Student: A tryptophan sits in a loop at this site, in company with several arginines. The target is a flavin reductase from Eubacteriales, and the binder is a nanobody.

Target: MNRFSPLPATAWNPVFDRIGKDWMLISASDGARENVMTASWGGIGVVWNRPVAVCLIRPERFTFPLAEAASRLALSFLPSSRRDALTFCGRESGRDHPDKFAAAGLTVLHDGGVPYPAEAETVLLCRKLYASDLCAERFLDPEIPRTCYRTGGLHRVYVCEIEKVLKKG

Starting nanobody: QVQLVETGGGLVQPGGSLKLSCAASGSISSFDVVGWYRQAPGKQRELVATMNGDGSTYSEDSVKGRFTISRDNAKNTVYLQMNSLKPEDTAVYYCNAFRFDVPDDNYWGQGTQVTVSS

Folding the sequences together gives this model.
């Protein structure tokens, strides 16, 4: 006799709400410039026996060339009181804001050259392991490219090892 | 180019209610975030409430429990239900919609005035 009860997918682990509802900041530096952007898509898990974060960055984002040049990047989770910074960093481009951390009201800190906001509750300091582009012909669910990629902008997917977690006490 | 038009503002006594509407000229279901901002005279524009593409919502602490964002995709309209209004809620309220991927996909309405006075 089957004793299983259904559970909504997003209810069994807080990571779904943390990324998809609370959002995160992705920040990177190429050594000359640094920038920060908001992401509501991504993942965390275990691949190649390492704790990993999966980061998706569209090529048209100002952060994209910085993330490409960098070997490391940071994922930061802010308190709910700083939702204003998350919406700003998702709405505004670093093209228009040379110091986007400051424009968002964030204080930039660095760990080995990787920028991250001091206001974060948690920071995942990551090193890129693998990168691949989403390909239109590889979608098995045709609704995805039709609704999410109608005008292009297929994400580059980075699988990154989480090397250090900073947590505010 | 998408146009956003806010309506529903007005003069209301403290403790009263208003419902703001933001009508979009195109589909709002394609945006990553829709939301409401407000700007009081002499102050910076501040976030009030947002809704993600999946329907999840956020409200600032100062309005949490009093303001509720909602939407009707069939009518391409976003709403802000404002209850228990206070004089400090007096501001021009702006509707915003954007996608994270490109800055040019960031649209603002022209605003609607809400005045709460005793």
């Amino acid at each position: 006799m089957n004793r299983f009860s259904p559970l909504p997918a997003t209810a069994w682990n807080p990571v779904f709400d943390r990324i998809g509802k609370d959002w995160m900041l992705i920040s990177a530096s190429d050594g000359a410039r640094e920038n920060v952007m908001t992401a509501s898509w991504g993942g965390i898990g275990v691949v190649w026996n390492r704790p990993v974060a999966v980061c998706l960055i569209r090529p048209e984002r100002f952060t994209f060339p910085l993330a490409e040049a960098a070997s490391r990047l940071a994922l930061s989770f802010l308190p709910s009181s700083r939702r204003d910074a998350l919406t700003f960093c998702g709405r505004e481009s670093g093209r228009d804001h040379p110091d986007k951390f400051a424009a968002a009201g964030l204080t930039v800190l660095h760990d080995g050259g990787v920028p991250y906001p001091a206001e974060a509750e948690t920071v995942l300091l990551c090193r890129k392991l693998y990168a691949s582009d989403l390909c239109a012909e590889r979608f098995l669910d045709p609704e995805i490219p039709r609704t999410c990629y109608r005008t292009g902008g297929l994400h580059r997917v980075y699988v990154c090892e989480i090397e250090k977690v900073l947590k505010k006490g | 180019q998408v146009q956003l038009v806010e309506t529903g503002g007005g003069l209301v006594q403290p403790g009263g209610s208003l419902k703001l509407s933001c009508a979009a000229s195109g589909s709002i279901s394609s945006f990553d975030v829709v939301g409401w901002y407000r700007q009081a005279p002499g102050k910076q524009r501040e976030l009030v409430a947002t809704m993600n593409g999946d329907g999840s919502t956020y409200s600032e602490d100062s309005v949490k429990g009093r303001f509720t964002i909602s939407r009707d995709n069939a009518k391409n309209t976003v709403y802000l239900q404002m209850n228990s209004l206070k004089p400090e809620d007096t501001a021009v309220y702006y509707c915003n919609a954007f996608r994270f991927d490109v800055p040019d996909d960031n649209y603002w309405g022209q605003g609607t005035q809400v005045t709460v006075s005793s």

How do they meet?

Tutor: That tryptophan is W23, touched by the binder's V33, N52 and F100. The binder's Y37, F98, N106 and W108 gather around the target's R91. Numbering runs sequentially along each chain, without an antibody scheme. All structures and outcomes here come from computation, with no experiment behind them. Each variant is compared with the parent, the best design so far.

Student: What does T50L do? This CDR2 threonine only grazes the target's R83 and T87.

Tutor: It gives a poorer predicted binder, with no reliable pose. Leucine may be too bulky here.

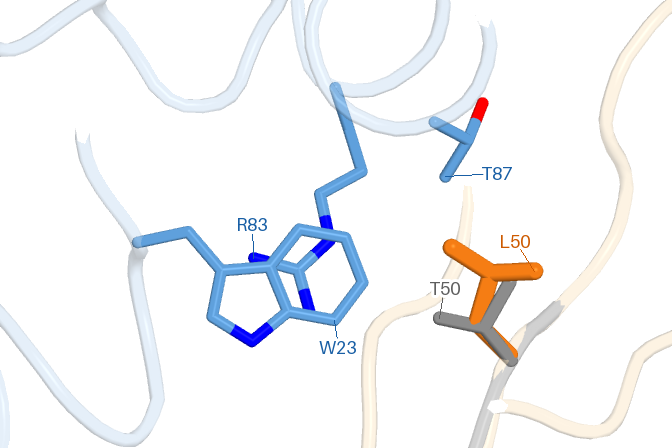
T50L on the parent's pose near W23, R83 and T87, with the old side chain gray, the new one orange and target residues blue. These views use one predicted model apiece and draw its polar contacts as dashes; the text counts only contacts that most of the models share.

Student: And N52D, where CDR2 rests on the target's W23?

Tutor: The prediction hardly moves. Contact with W23 fades while the binder's D54 gains a salt bridge to the target's K21, perhaps an even trade.

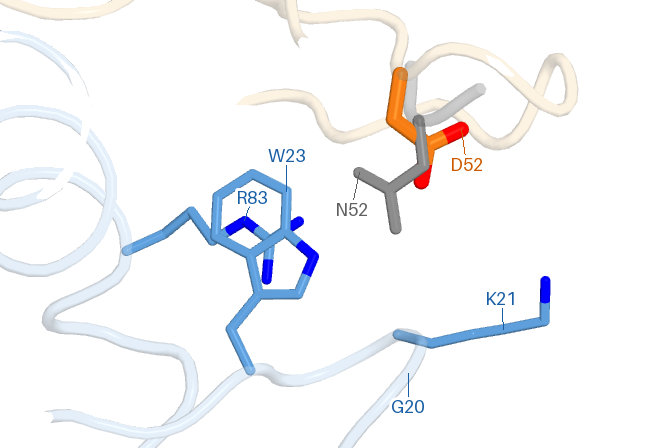
N52D beside target residues K21, W23 and R83.

Student: Take N52Y, S56L and P103Q together. The old residues touch the target's W23, K21 and S93, respectively.

Tutor: That variant comes out behind in the prediction. It has no dependable pose, and no single swap can be blamed.

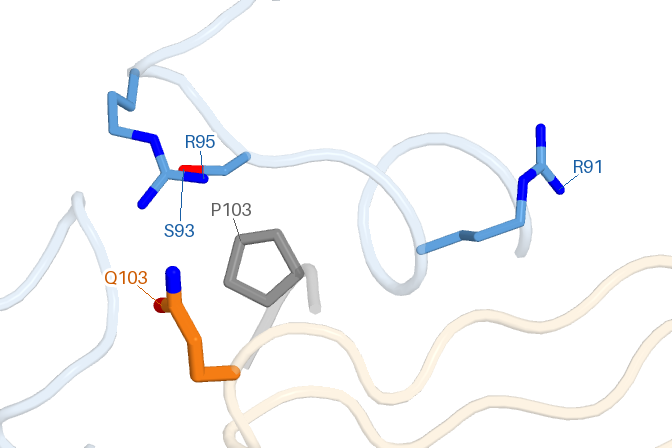
P103Q on the parent's pose, near the target's R91, S93 and R95.

Student: F98 in CDR3 lies against the target's G90 and R91. What about F98T?

Tutor: It is far less likely to bind, by the model, and its placement is uncertain. A flat ring can cover glycine's exposed backbone and arginine's long side chain, which threonine is probably too small to do.

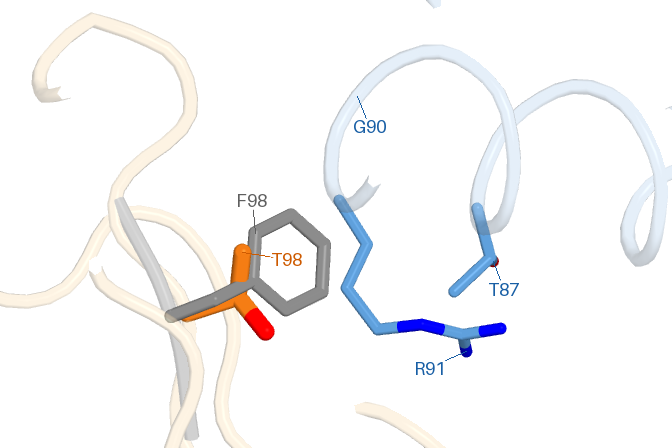
F98T with target residues T87, G90 and R91.

Student: N106, also in CDR3, leans on the target's R91. How does N106Y fare?

Tutor: It is a poorer predicted binder, without a trustworthy pose. With other binder residues already around R91, there may be no room for another ring.

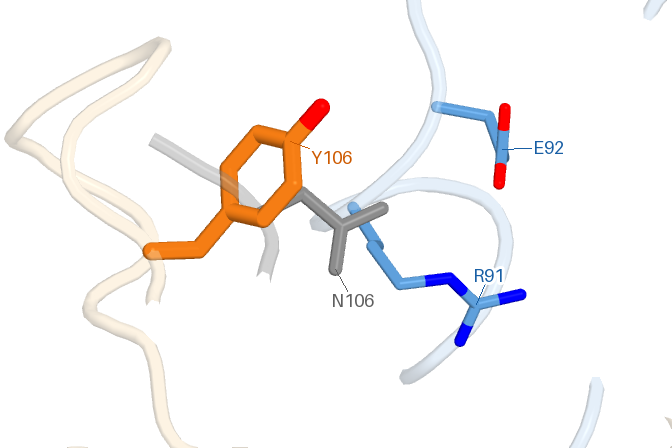
N106Y near the target's R91 and E92.

Student: V33A shortens a CDR1 residue that touches the target's W23. Does that matter?

Tutor: The two come out level in the prediction. Alanine still reaches W23, so valine's extra carbons seem dispensable.

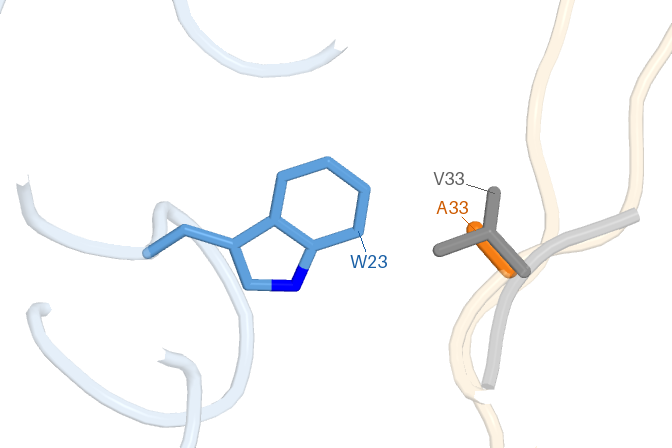
V33A next to the target's W23.

Student: What about P103E, replacing the CDR3 proline against the target's S93?

Tutor: This is a better predicted binder and becomes the parent. Glutamate lies along the target's R95 and forms a salt bridge with it, which apparently outweighs repulsion from the target's nearby D96.

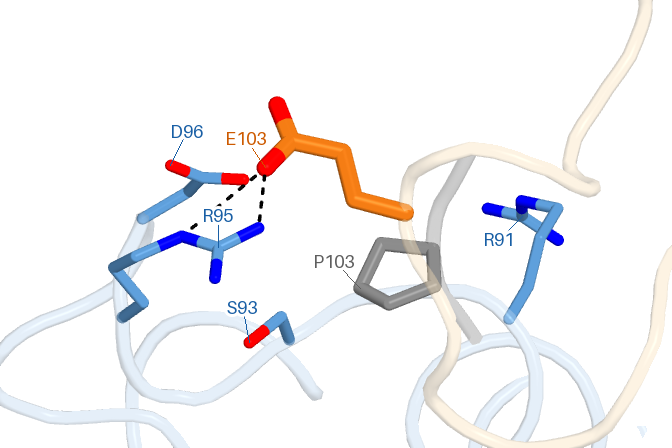
P103E among target residues R91, S93, R95 and D96.

Student: R99 in CDR3 just brushes the target's G90 and T151. What comes of R99N?

Tutor: It is about as likely to bind, by the model, so the parent stays. Asparagine still skims G90. The binder's Y37 and E103 gain packing on the target's R91 and R61, while its L47 loses R83 and its Y58 loses a hydrogen bond to the S80 backbone. These shifts may cancel.

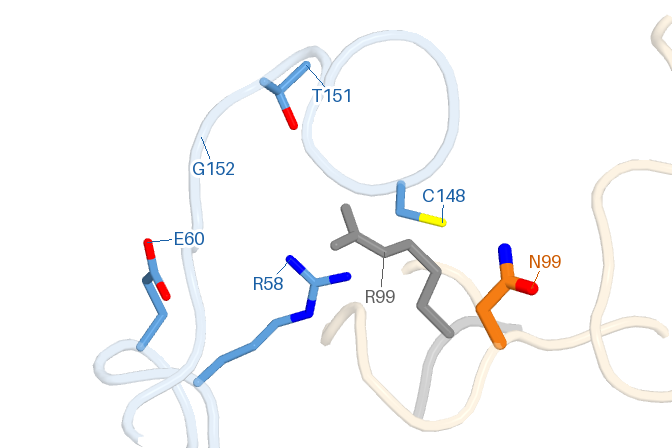
R99N near the target's R58, E60 and T151.

Student: Suppose R99N comes with N52S and F100L. N52 touches the target's W23, while F100 in CDR3 contacts W23, T38, S40 and G90 and bonds to R61 through its backbone.

Tutor: The trio comes out ahead in the prediction, and all three swaps carry forward. S52 hydrogen-bonds to the target's R83, L100 keeps the phenylalanine's contacts except S40, and the binder's E103 adds a salt bridge to R61. R99N alone makes little difference, so the other swaps probably contribute, but their shares are unknown.

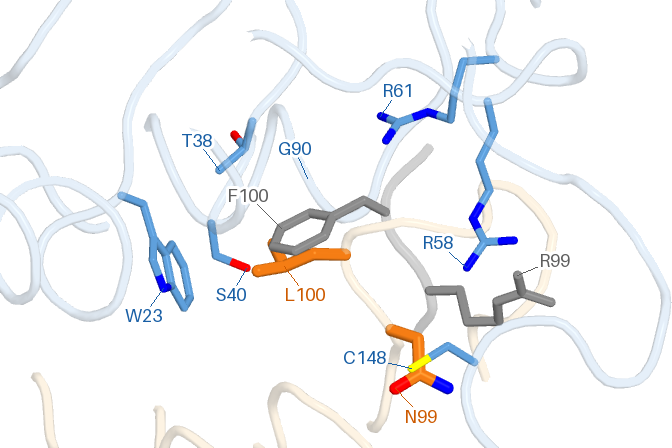
F100L and R99N with target residues including W23, T38, R61 and G90.

Student: D104 in CDR3 now forms a salt bridge with the target's R95. And D104W?

Tutor: It is neither a better nor a poorer predicted binder. Tryptophan only grazes the target's E60, suggesting that this salt bridge is expendable.

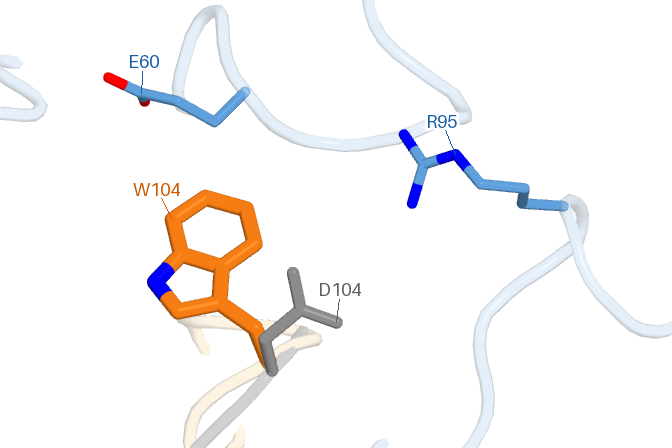
D104W with the target's E60 and R95.

Student: How about D54G, S56A and L100F? In CDR2, D54 touches the target's K21 and S56 has no lasting contact. L100 sits against W23, T38 and G90.

Tutor: The variant falls far behind in the prediction, with no convincing pose. Earlier parents accommodate F100, so the CDR2 swaps or the combination may be responsible.

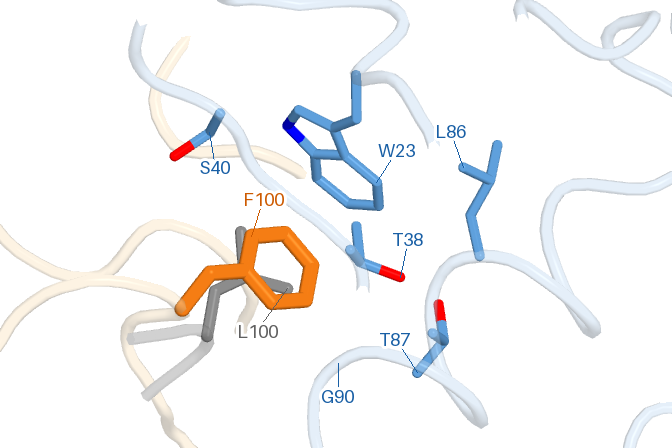
L100F amid target residues W23, T38, S40 and G90.

Student: And Y58L, N96A and L100M? The binder's Y58 rests on the target's R83, its N96 brushes R91, and L100 sits as before.

Tutor: This is a much poorer predicted binder, and no pose is reliable. Losing tyrosine's ring against arginine could matter, but the three effects cannot be separated.

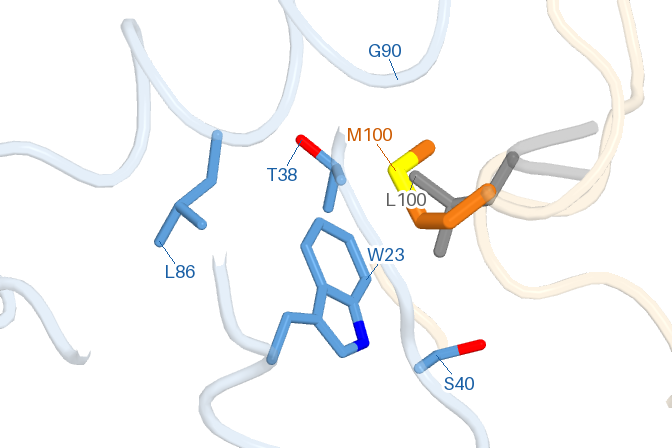
L100M near the target's W23, T38 and G90.

Student: What if N106G removes that side chain lying on the target's R91?

Tutor: Binding becomes less likely, by the model. Glycine makes no stable contact, and the binder's W108 loses R91 while its D104 loses R95. The binder's D105 gains a salt bridge to R91 but sits near the target's negative E92. Since tyrosine also fares worse, a modest polar side chain seems to fit best.

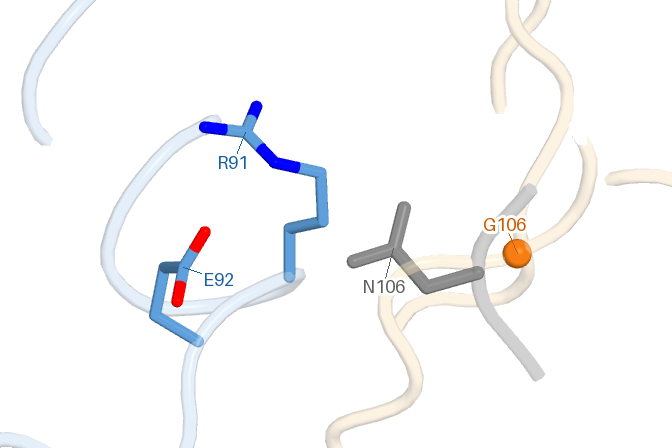
N106G beside the target's R91 and E92.

Student: S52 hydrogen-bonds to the target's R83. What happens with S52K?

Tutor: It comes out far behind in the prediction. Lysine reaches the target's W23 and bonds to the G20 backbone, but it puts positive charge beside R83. That repulsion, with the lost serine bond, is the likely cost.

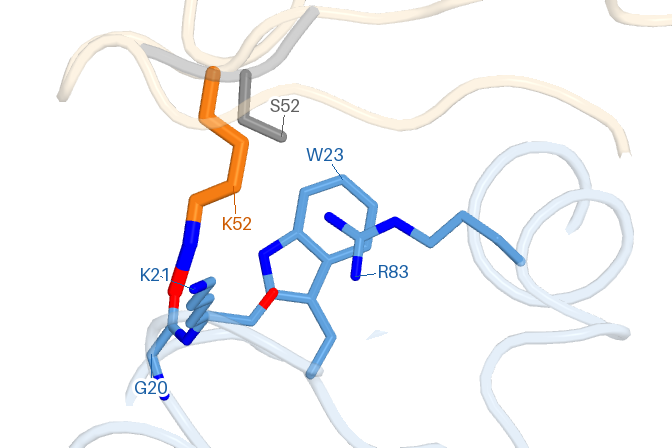
S52K among target residues G20, K21, W23 and R83.

Student: D104E lengthens the acid paired with the target's R95. How does it do?

Tutor: It is more likely to bind, by the model, and becomes the parent. Yet E104 has no persistent target contact. The binder's L47 shifts from the target's D84 to T87, its Y58 picks up D84, and its E103 loses packing on F62. These contacts don't clearly explain the gain.

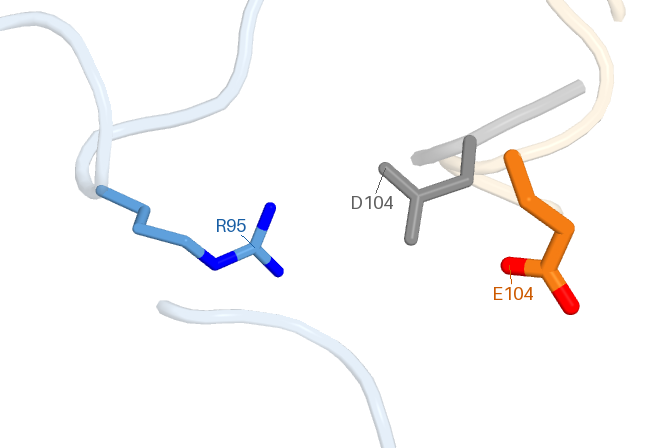
D104E with the target's R95.

Student: What about L100N, at the leucine against the target's W23, T38 and G90?

Tutor: That makes a far poorer predicted binder. Asparagine keeps W23, T38 and the backbone bond to R61, but loses G90, and the binder's L47 loses T87. A polar amide probably suits this spot less than a hydrocarbon does.

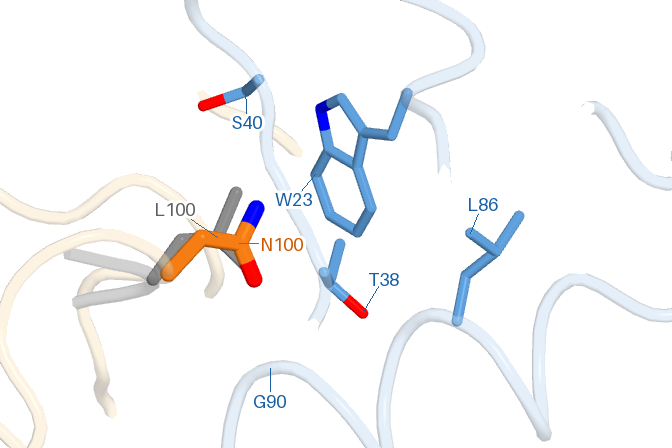
L100N near target residues W23, T38 and G90.

Student: And L100V, which keeps that same position hydrophobic?

Tutor: It is much less likely to bind, by the model. Valine keeps W23 and T38 and adds the target's A39 and S40, but also misses G90. The binder's D101 gains hydrogen bonds to S40 while losing its backbone bond to the target's R58, and the binder's L47 and Y58 lose T87 and R83. Reach seems to matter as well as hydrophobicity.

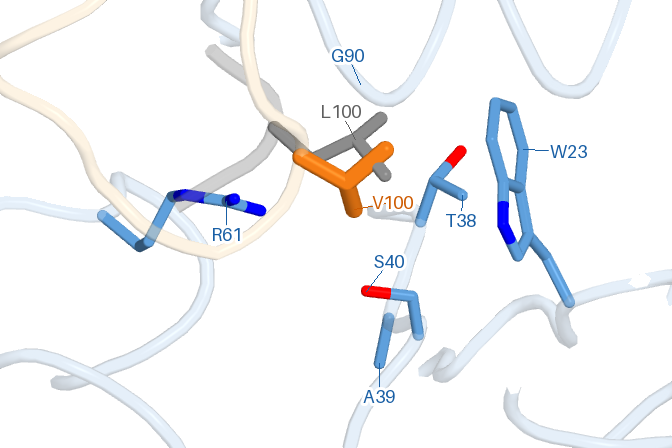
L100V with the target's W23, T38, A39, S40 and G90.

Student: Which design is best overall?

Tutor: The one carrying N52S, R99N, F100L, P103E and D104E. It is a far better predicted binder than the start, though its modelled interface is only moderately certain.

Final nanobody: QVQLVETGGGLVQPGGSLKLSCAASGSISSFDVVGWYRQAPGKQRELVATMSGDGSTYSEDSVKGRFTISRDNAKNTVYLQMNSLKPEDTAVYYCNAFNLDVEEDNYWGQGTQVTVSS

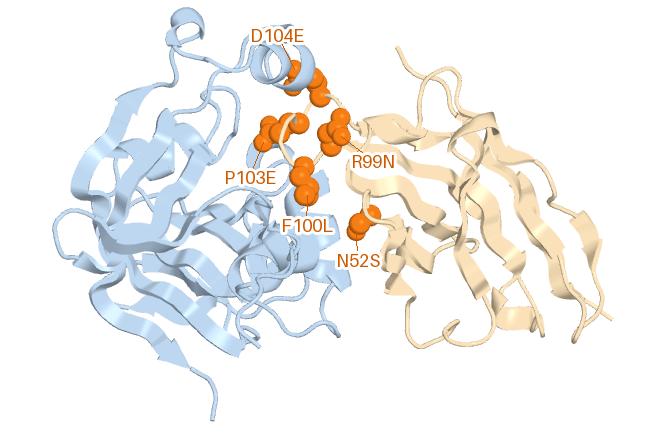
The final complex, with the target pale blue, the binder pale orange and the changed side chains as orange spheres.

Student: So what does this target want from a binder?

Tutor: The predictions favor a hydrophobic residue at binder position 100 long enough to span the target's W23, T38 and G90, as leucine does. They favor an aromatic ring at 98 over G90 and R91, with the binder's Y37, N106 and W108 also around that arginine. Acids suit the target's other arginines, with D101 meeting R58 and E103 meeting R61 and R95. A small polar residue at 52 fits beside R83, and glutamate is preferred at 104 for unclear reasons. The predictions disfavor lysine at 52, leucine at 50, threonine at 98, asparagine or valine at 100, and tyrosine or glycine at 106.